Engineer: The target is large ribosomal subunit protein eL30: MVAAKKQKKTIESINSRLALVMKSGKYCLGYKQTLKTLRQGKAKLVIIAKNAPPLRKSEIEYYALLAKTGVHHYSGNNIELGTACGKYYRVCTLAITDPGDSDIITTLPESQV

The starting minibinder is: SDDDDEDDEQEEENDEDEDEEDEELAKIAPELAALRRRARRMARRVRRLIRLLKRLGLDPEMIRRLRRLKRRYRRIARKYRRQALAAANQ

Predicted starting complex, target first:
């Protein structure tokens, strides 16, 4: 009960910070654009939905490790992440290149391999 | 450790056999075989990078993270193999 309540509050905080990135920052949505952004060294943070295909997730983790870019494993699925980005479609992965007014990069927990 | 080096050598020795297996799997489940081949390619890429970093004496923490990632690619490849074989039995 307590752990579930804390996780829900954390998701809502992440969603609020994401919304601010969508409004004031720069980003790329989708697997191919996320990989391109990582390989160019432009990604400041990558977010991956819970239900991302394992191979796709692992490929992103590889390139993020080389780029020294943090990866956040979002606890919601690609529908929930898409909604958090203000979109009417599923978002499986995204890269933030400029957080704008958001503190998402400095406050979001990063997963380690 | 020396155990990790032996695992890498065994994986490399198996690559040709697994390439042949991917060709056979492609006859029965081409999409899953392609995913297995892609996962195996990533594992080989990581293995080569680990060897380079070890030879140069660089970044032991990155080597540990890369070994975990290589193992994950190997598990993913085994999962696609199982799925391809299961699809053939339906």
């Amino acid at each position: 009960m307590v752990a579930a309540k804390k996780q829900k509050k954390t998701i809502e905080s992440i969603n609020s910070r994401l919304a601010l990135v969508m409004k004031s920052g720069k980003y790329c949505l989708g697997y191919k654009q996320t990989l391109k952004t990582l390989r160019q060294g432009k990604a400041k943070l990558v977010i991956i939905a819970k239900n991302a295909p394992p191979l796709r997730k692992s490929e992103i983790e590889y390139y993020a490790l080389l780029a020294k870019t943090g990866v956040h494993h979002y606890s919601g699925n690609n529908i929930e992440l898409g909604t958090a980005c203000g979109k009417y479609y599923r978002v499986c992965t995204l890269a933030i290149t400029d957080p704008g007014d958001s503190d998402i990069i400095t406050t979001l927990p990063e997963s380690q391999v | 450790s020396d155990d990790d080096d032996e695992d890498d050598e065994q994986e490399e020795e198996n690559d040709e056999d697994e390439d042949e297996e991917d060709e056979e799997l492609a006859k029965i489940a081409p999409e899953l075989a392609a995913l297995r081949r892609r996962a195996r390619r990533m594992a080989r890429r990581v293995r080569r990078l680990i060897r380079l970093l070890k030879r140069l004496g660089l970044d032991p923490e990155m080597i540990r993270r890369l070994r975990r990632l290589k193992r994950r690619y190997r598990r993913i490849a085994r999962k696609y193999r199982r799925q391809a074989l299961a699809a053939a039995n339906q």

Where do they meet?

Analyst: The binder's second and third helices lie against a largely helical patch. There the target offers L55, Y62 and L65 for packing, acidic E59 and E61 for salt bridges, and Q112 and V113 at its tail for hydrogen bonds. The structures and binding effects, however plausible, are computed rather than measured.

Engineer: Take that design as the parent sequence. Would R65F disrupt binding?

Analyst: Yes, binding is predicted to be severely disrupted. Binder R65, on helix 3, lies against target L65 and hydrogen-bonds to Q112. Phenylalanine cannot make that bond, which may matter, but this candidate has no reliable bound structure to confirm the cause.

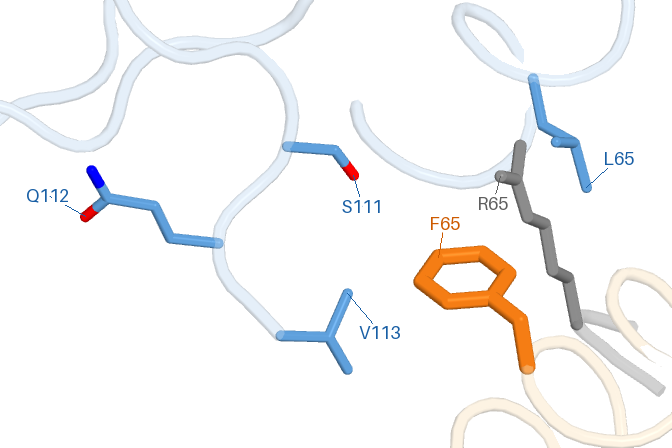
R65F with target L65, S111, Q112 and V113, showing the old side chain in gray, the new one in orange and target residues in blue. Dashes in these pictures mark polar contacts in a single prediction; the text goes by what most predictions agree on, which may be fewer bonds.

Engineer: Evaluate Y73N: better binder, worse binder, or equivalent?

Analyst: Equivalent, by prediction. Binder Y73, on helix 3, contacts target L55, S58 and E59 and hydrogen-bonds to the backbone of the last two. Asparagine makes only a hydrogen bond to S58, suggesting that tyrosine's extra contacts bring little net benefit. The parent sequence stays.

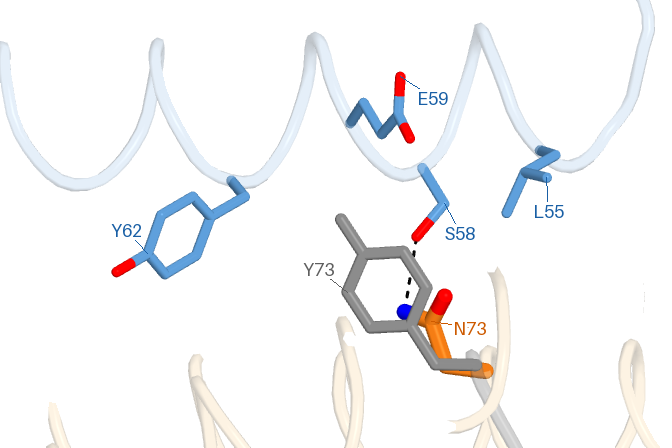
Y73N with target L55, S58, E59 and Y62.

Engineer: Does V46A leave affinity intact?

Analyst: No, predicted affinity actually increases. Valine on helix 2 presses against target Y62, whereas alanine only grazes it. Binder M42 gains contact with target Y63, while binder R45 loses Y62 and binder Y73 loses E59. A smaller residue may let the helix settle more comfortably. V46A enters the parent sequence.

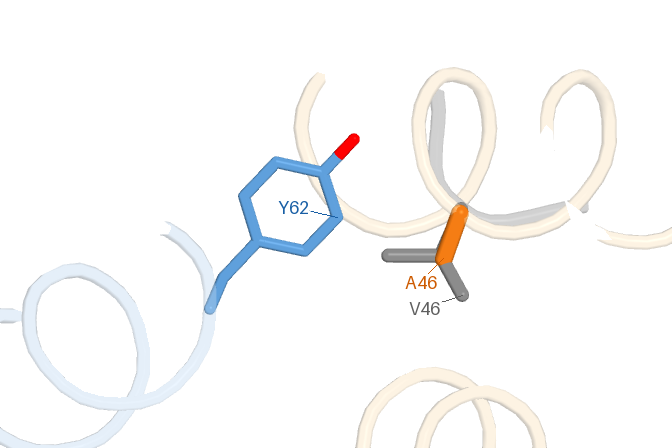
V46A beside target Y62.

Engineer: What is the expected affinity change for A39G?

Analyst: A decrease. Both residues only brush target L55, so contacts don't explain it. Glycine's flexibility may destabilize helix 2, and alanine stays.

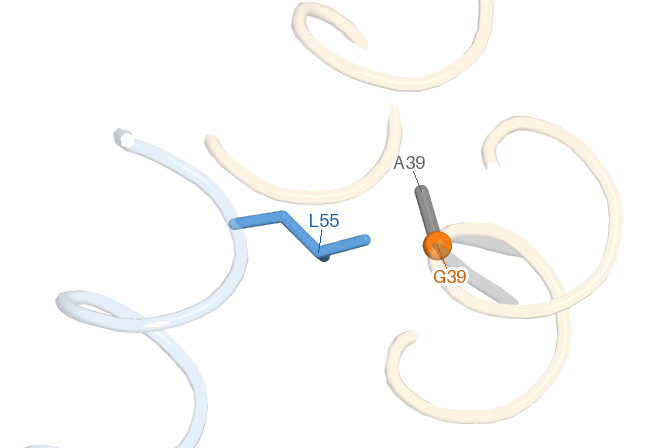
A39G beside target L55.

Engineer: If R38A were made, would binding suffer?

Analyst: Yes, binding is expected to suffer. Binder R38, on helix 2, forms a salt bridge with target E59, hydrogen-bonds to Y31 and rests against L55. Alanine keeps just a faint touch on L55, and is probably too short to hold this edge of the site.

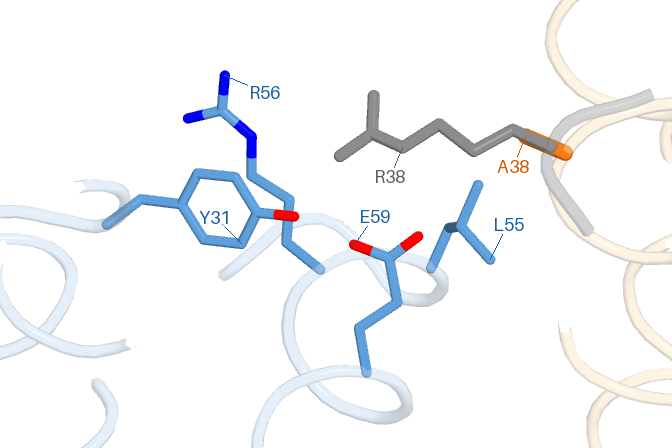
R38A with target Y31, L55, R56 and E59.

Engineer: Would E6D disrupt binding?

Analyst: No, modelled binding looks undisturbed. This position lies on helix 1, where neither residue has lasting contact with the target, and the charge is conserved. The change is not carried forward.

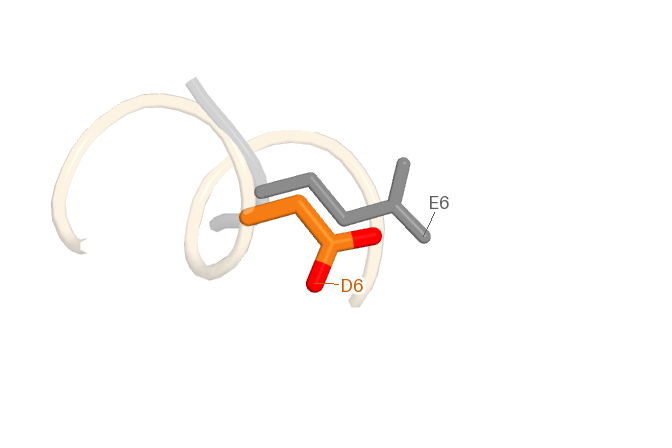
E6D, with no target residue near enough to draw.

Engineer: Is A46S+K79E a better binder, a worse one, or equivalent?

Analyst: A better binder, as predicted affinity goes. Serine skims target Y62 just as alanine does, and position 79, on helix 3, has no stable target contact with either charge. Binder Y80 regains a contact with target L55. That offers little explanation, and neither change can be credited alone. Both join the parent sequence.

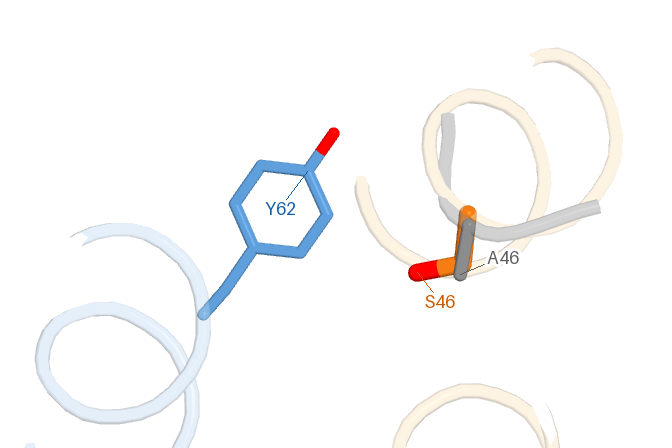
A46S beside target Y62.

Engineer: Does R38Y leave affinity intact?

Analyst: No, computed affinity drops sharply. Tyrosine still touches target L55 and hydrogen-bonds to E59, but the salt bridge and the bond to Y31 disappear, and binder M42 loses contact with E59. The bulky ring may disturb the neighbouring packing.

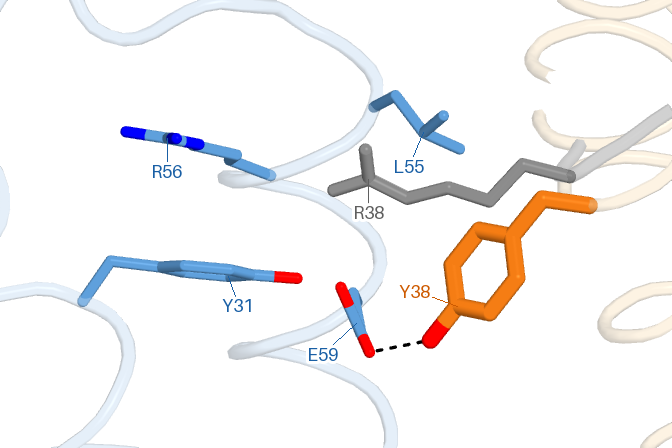
R38Y with target Y31, L55, R56 and E59.

Engineer: What affinity change is expected for M42L+R45I?

Analyst: A large decrease. On helix 2 of the parent sequence, M42 nestles among target E59, Y62 and Y63, and binder R45 hydrogen-bonds to Y63. Branched leucine may fit poorly where flexible methionine sits, and isoleucine's side chain cannot hydrogen-bond. With two changes and no dependable bound structure, the cause remains open.

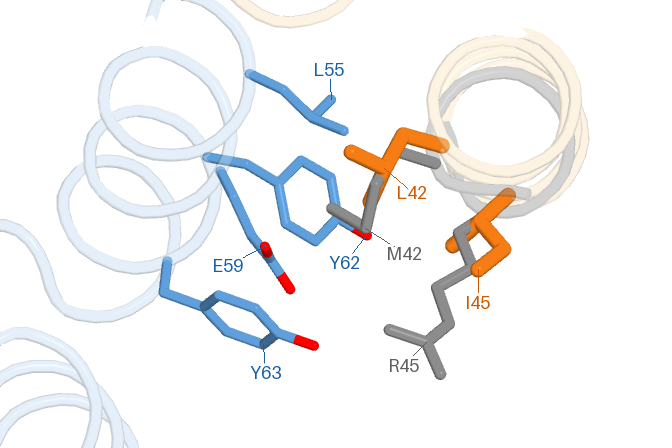
M42L+R45I with target L55, E59, Y62 and Y63.

Engineer: If Y80W were made, would binding suffer?

Analyst: Yes, predicted binding would suffer. Binder Y80, on helix 3, leans on target L55, while tryptophan finds no lasting contact. The larger ring may be hard to accommodate at this rim.

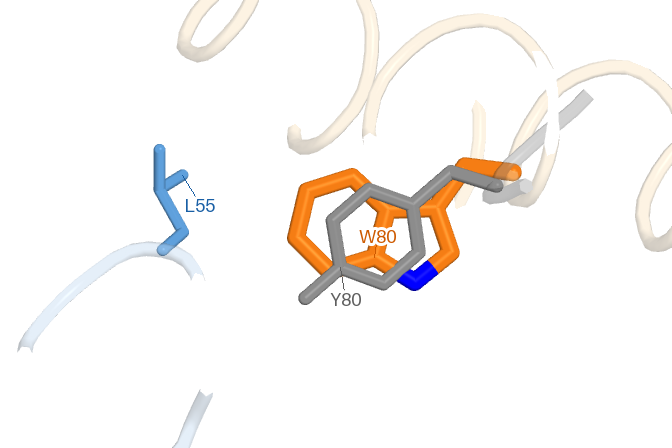
Y80W beside target L55.

Engineer: Would Y73L+I76V disrupt binding?

Analyst: Yes, modelled binding weakens. Leucine at 73 touches target S58 but loses L55 and the backbone hydrogen bond. One turn along helix 3, valine keeps isoleucine's contact with target L55 but not P54. Although binder L69 picks up S58, thinner coverage of P54 and L55 is a plausible cost. Neither change is isolated.

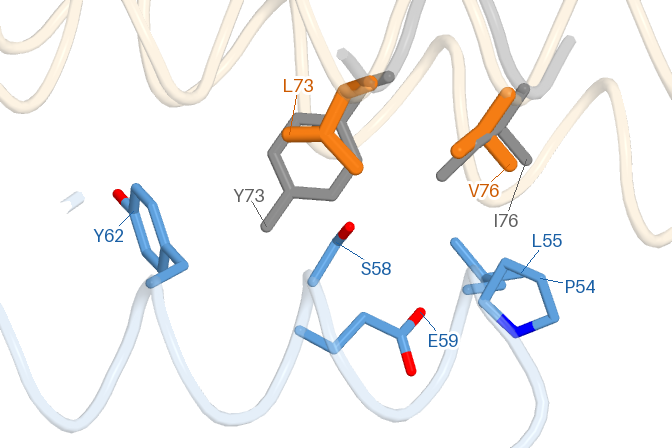
Y73L+I76V with target P54, L55, S58, E59 and Y62.

Engineer: Evaluate L69K: better, worse, or equivalent?

Analyst: A far worse binder, by prediction. Binder L69, on helix 3, sits among target E61, Y62 and V113. Lysine might seem a partner for E61, but it probably puts a charge where nonpolar packing is needed. This candidate cannot be placed reliably on the target, so that remains an inference.

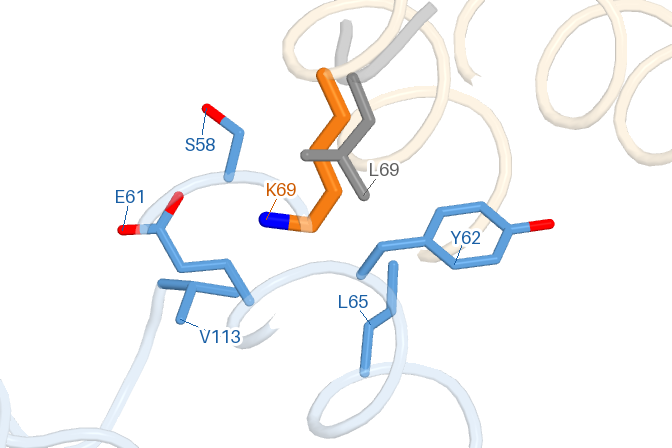
L69K with target S58, E61, Y62, L65 and V113.

Engineer: Does R38H leave affinity intact?

Analyst: Yes, predicted affinity is intact. Histidine keeps the contact with target L55 and hydrogen-bonds to E59, so arginine's salt bridge and bond to Y31 appear dispensable. Tyrosine makes similar contacts yet fares far worse, which suggests that ring size or geometry matters. The parent sequence keeps arginine.

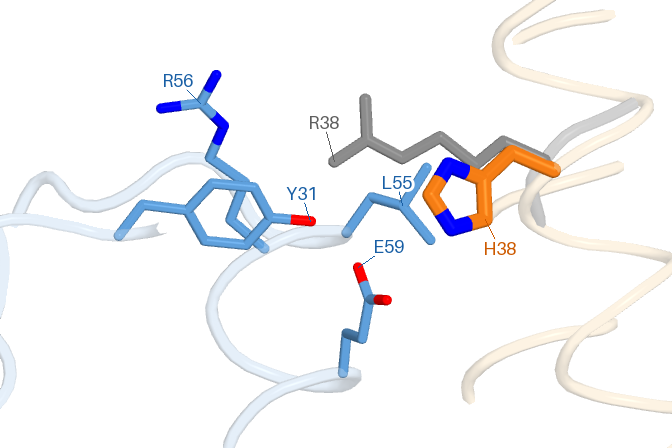
R38H with target Y31, L55, R56 and E59.

Engineer: What is the expected affinity change for Y80L?

Analyst: None to speak of. Leucine gives up the contact with target L55 at no evident cost. Tryptophan's penalty therefore probably comes from something beyond that lost contact, perhaps its bulk. Tyrosine stays.

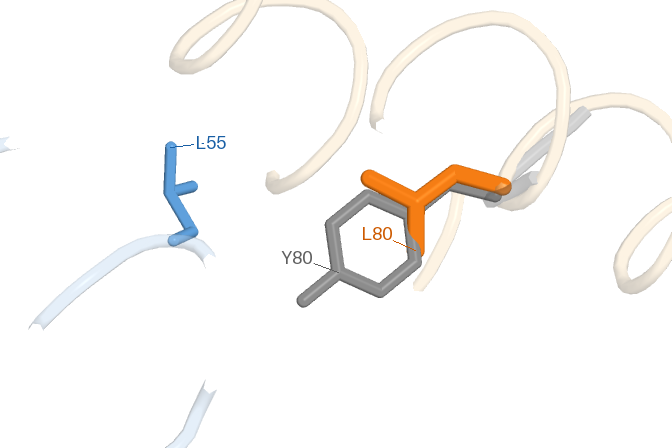
Y80L beside target L55.

Engineer: If Y73F were made, would binding suffer?

Analyst: No, binding is actually predicted to improve. Removing the hydroxyl gives up the hydrogen bond to the backbone of target S58, but the ring now contacts E59 and Y62 as well as L55 and S58. The hydroxyl may hold the ring out of its best position, which would also fit asparagine matching tyrosine. Y73F enters the parent sequence.

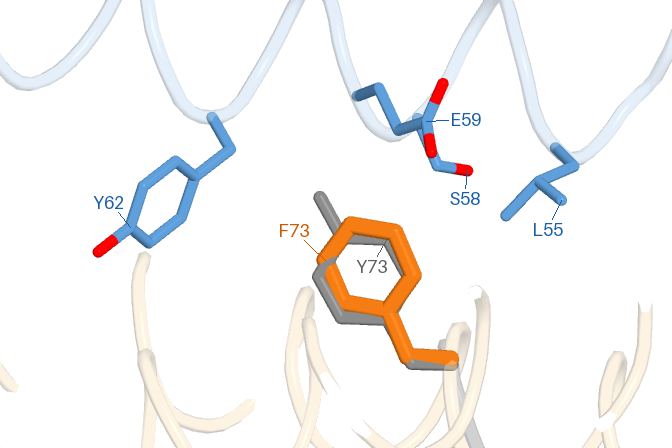
Y73F with target L55, S58, E59 and Y62.

Engineer: Would L66I disrupt binding?

Analyst: No, computed binding looks undisturbed. Binder L66, on helix 3, lies against target Y62 and L65, while isoleucine hardly reaches either. Looser packing seems tolerable here, but brings no gain, so leucine stays.

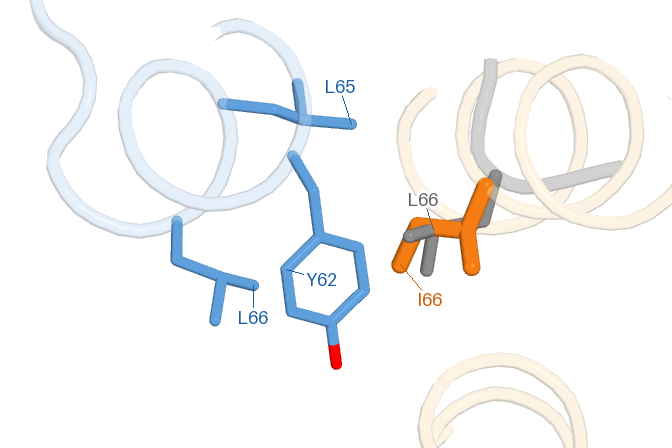
L66I with target Y62, L65 and L66.

Engineer: Which candidate is best overall?

Analyst: The one carrying V46S+Y73F+K79E relative to the start: SDDDDEDDEQEEENDEDEDEEDEELAKIAPELAALRRRARRMARRSRRLIRLLKRLGLDPEMIRRLRRLKRRFRRIAREYRRQALAAANQ

It is predicted to bind far better than the starting design, and its interface is modelled with confidence.

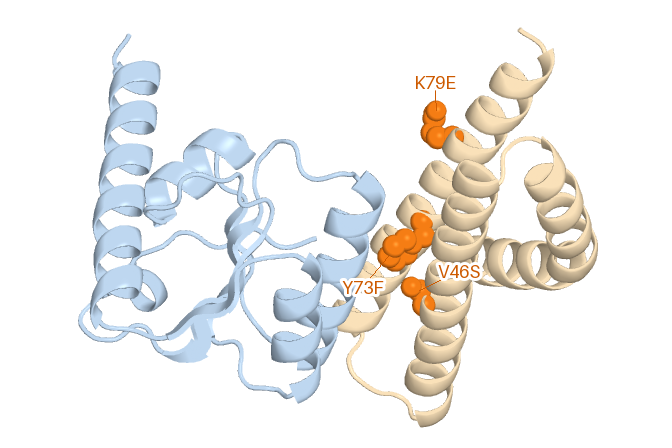
The whole final complex, with the target in pale blue, the binder in pale orange and side chains that differ from the start as orange spheres.

Engineer: What does this target want from a binder?

Analyst: The predictions favor a nonpolar core of binder M42, L69 and F73 around target Y62, with binder L66 alongside and I76 covering target P54 and L55. Phenylalanine is the best of the residues compared at binder position 73. Position 46, facing target Y62, does better with a small side chain, such as alanine or serine, than with valine.

Around that core, they favor polar side chains that reach a partner. Binder position 38 takes arginine or histidine to engage target E59. Binder R45 bonds to target Y63, and binder R65 to target Q112. Binder R68 and R72 meet target V113 and E61 respectively, though no candidate tests their importance.

They argue against lysine at binder position 69, phenylalanine at 65, alanine or tyrosine at 38, glycine at 39 and tryptophan at 80, as well as the pairs M42L+R45I and Y73L+I76V. On this surface, how well a side chain fits seems to matter more than how much of the target it touches.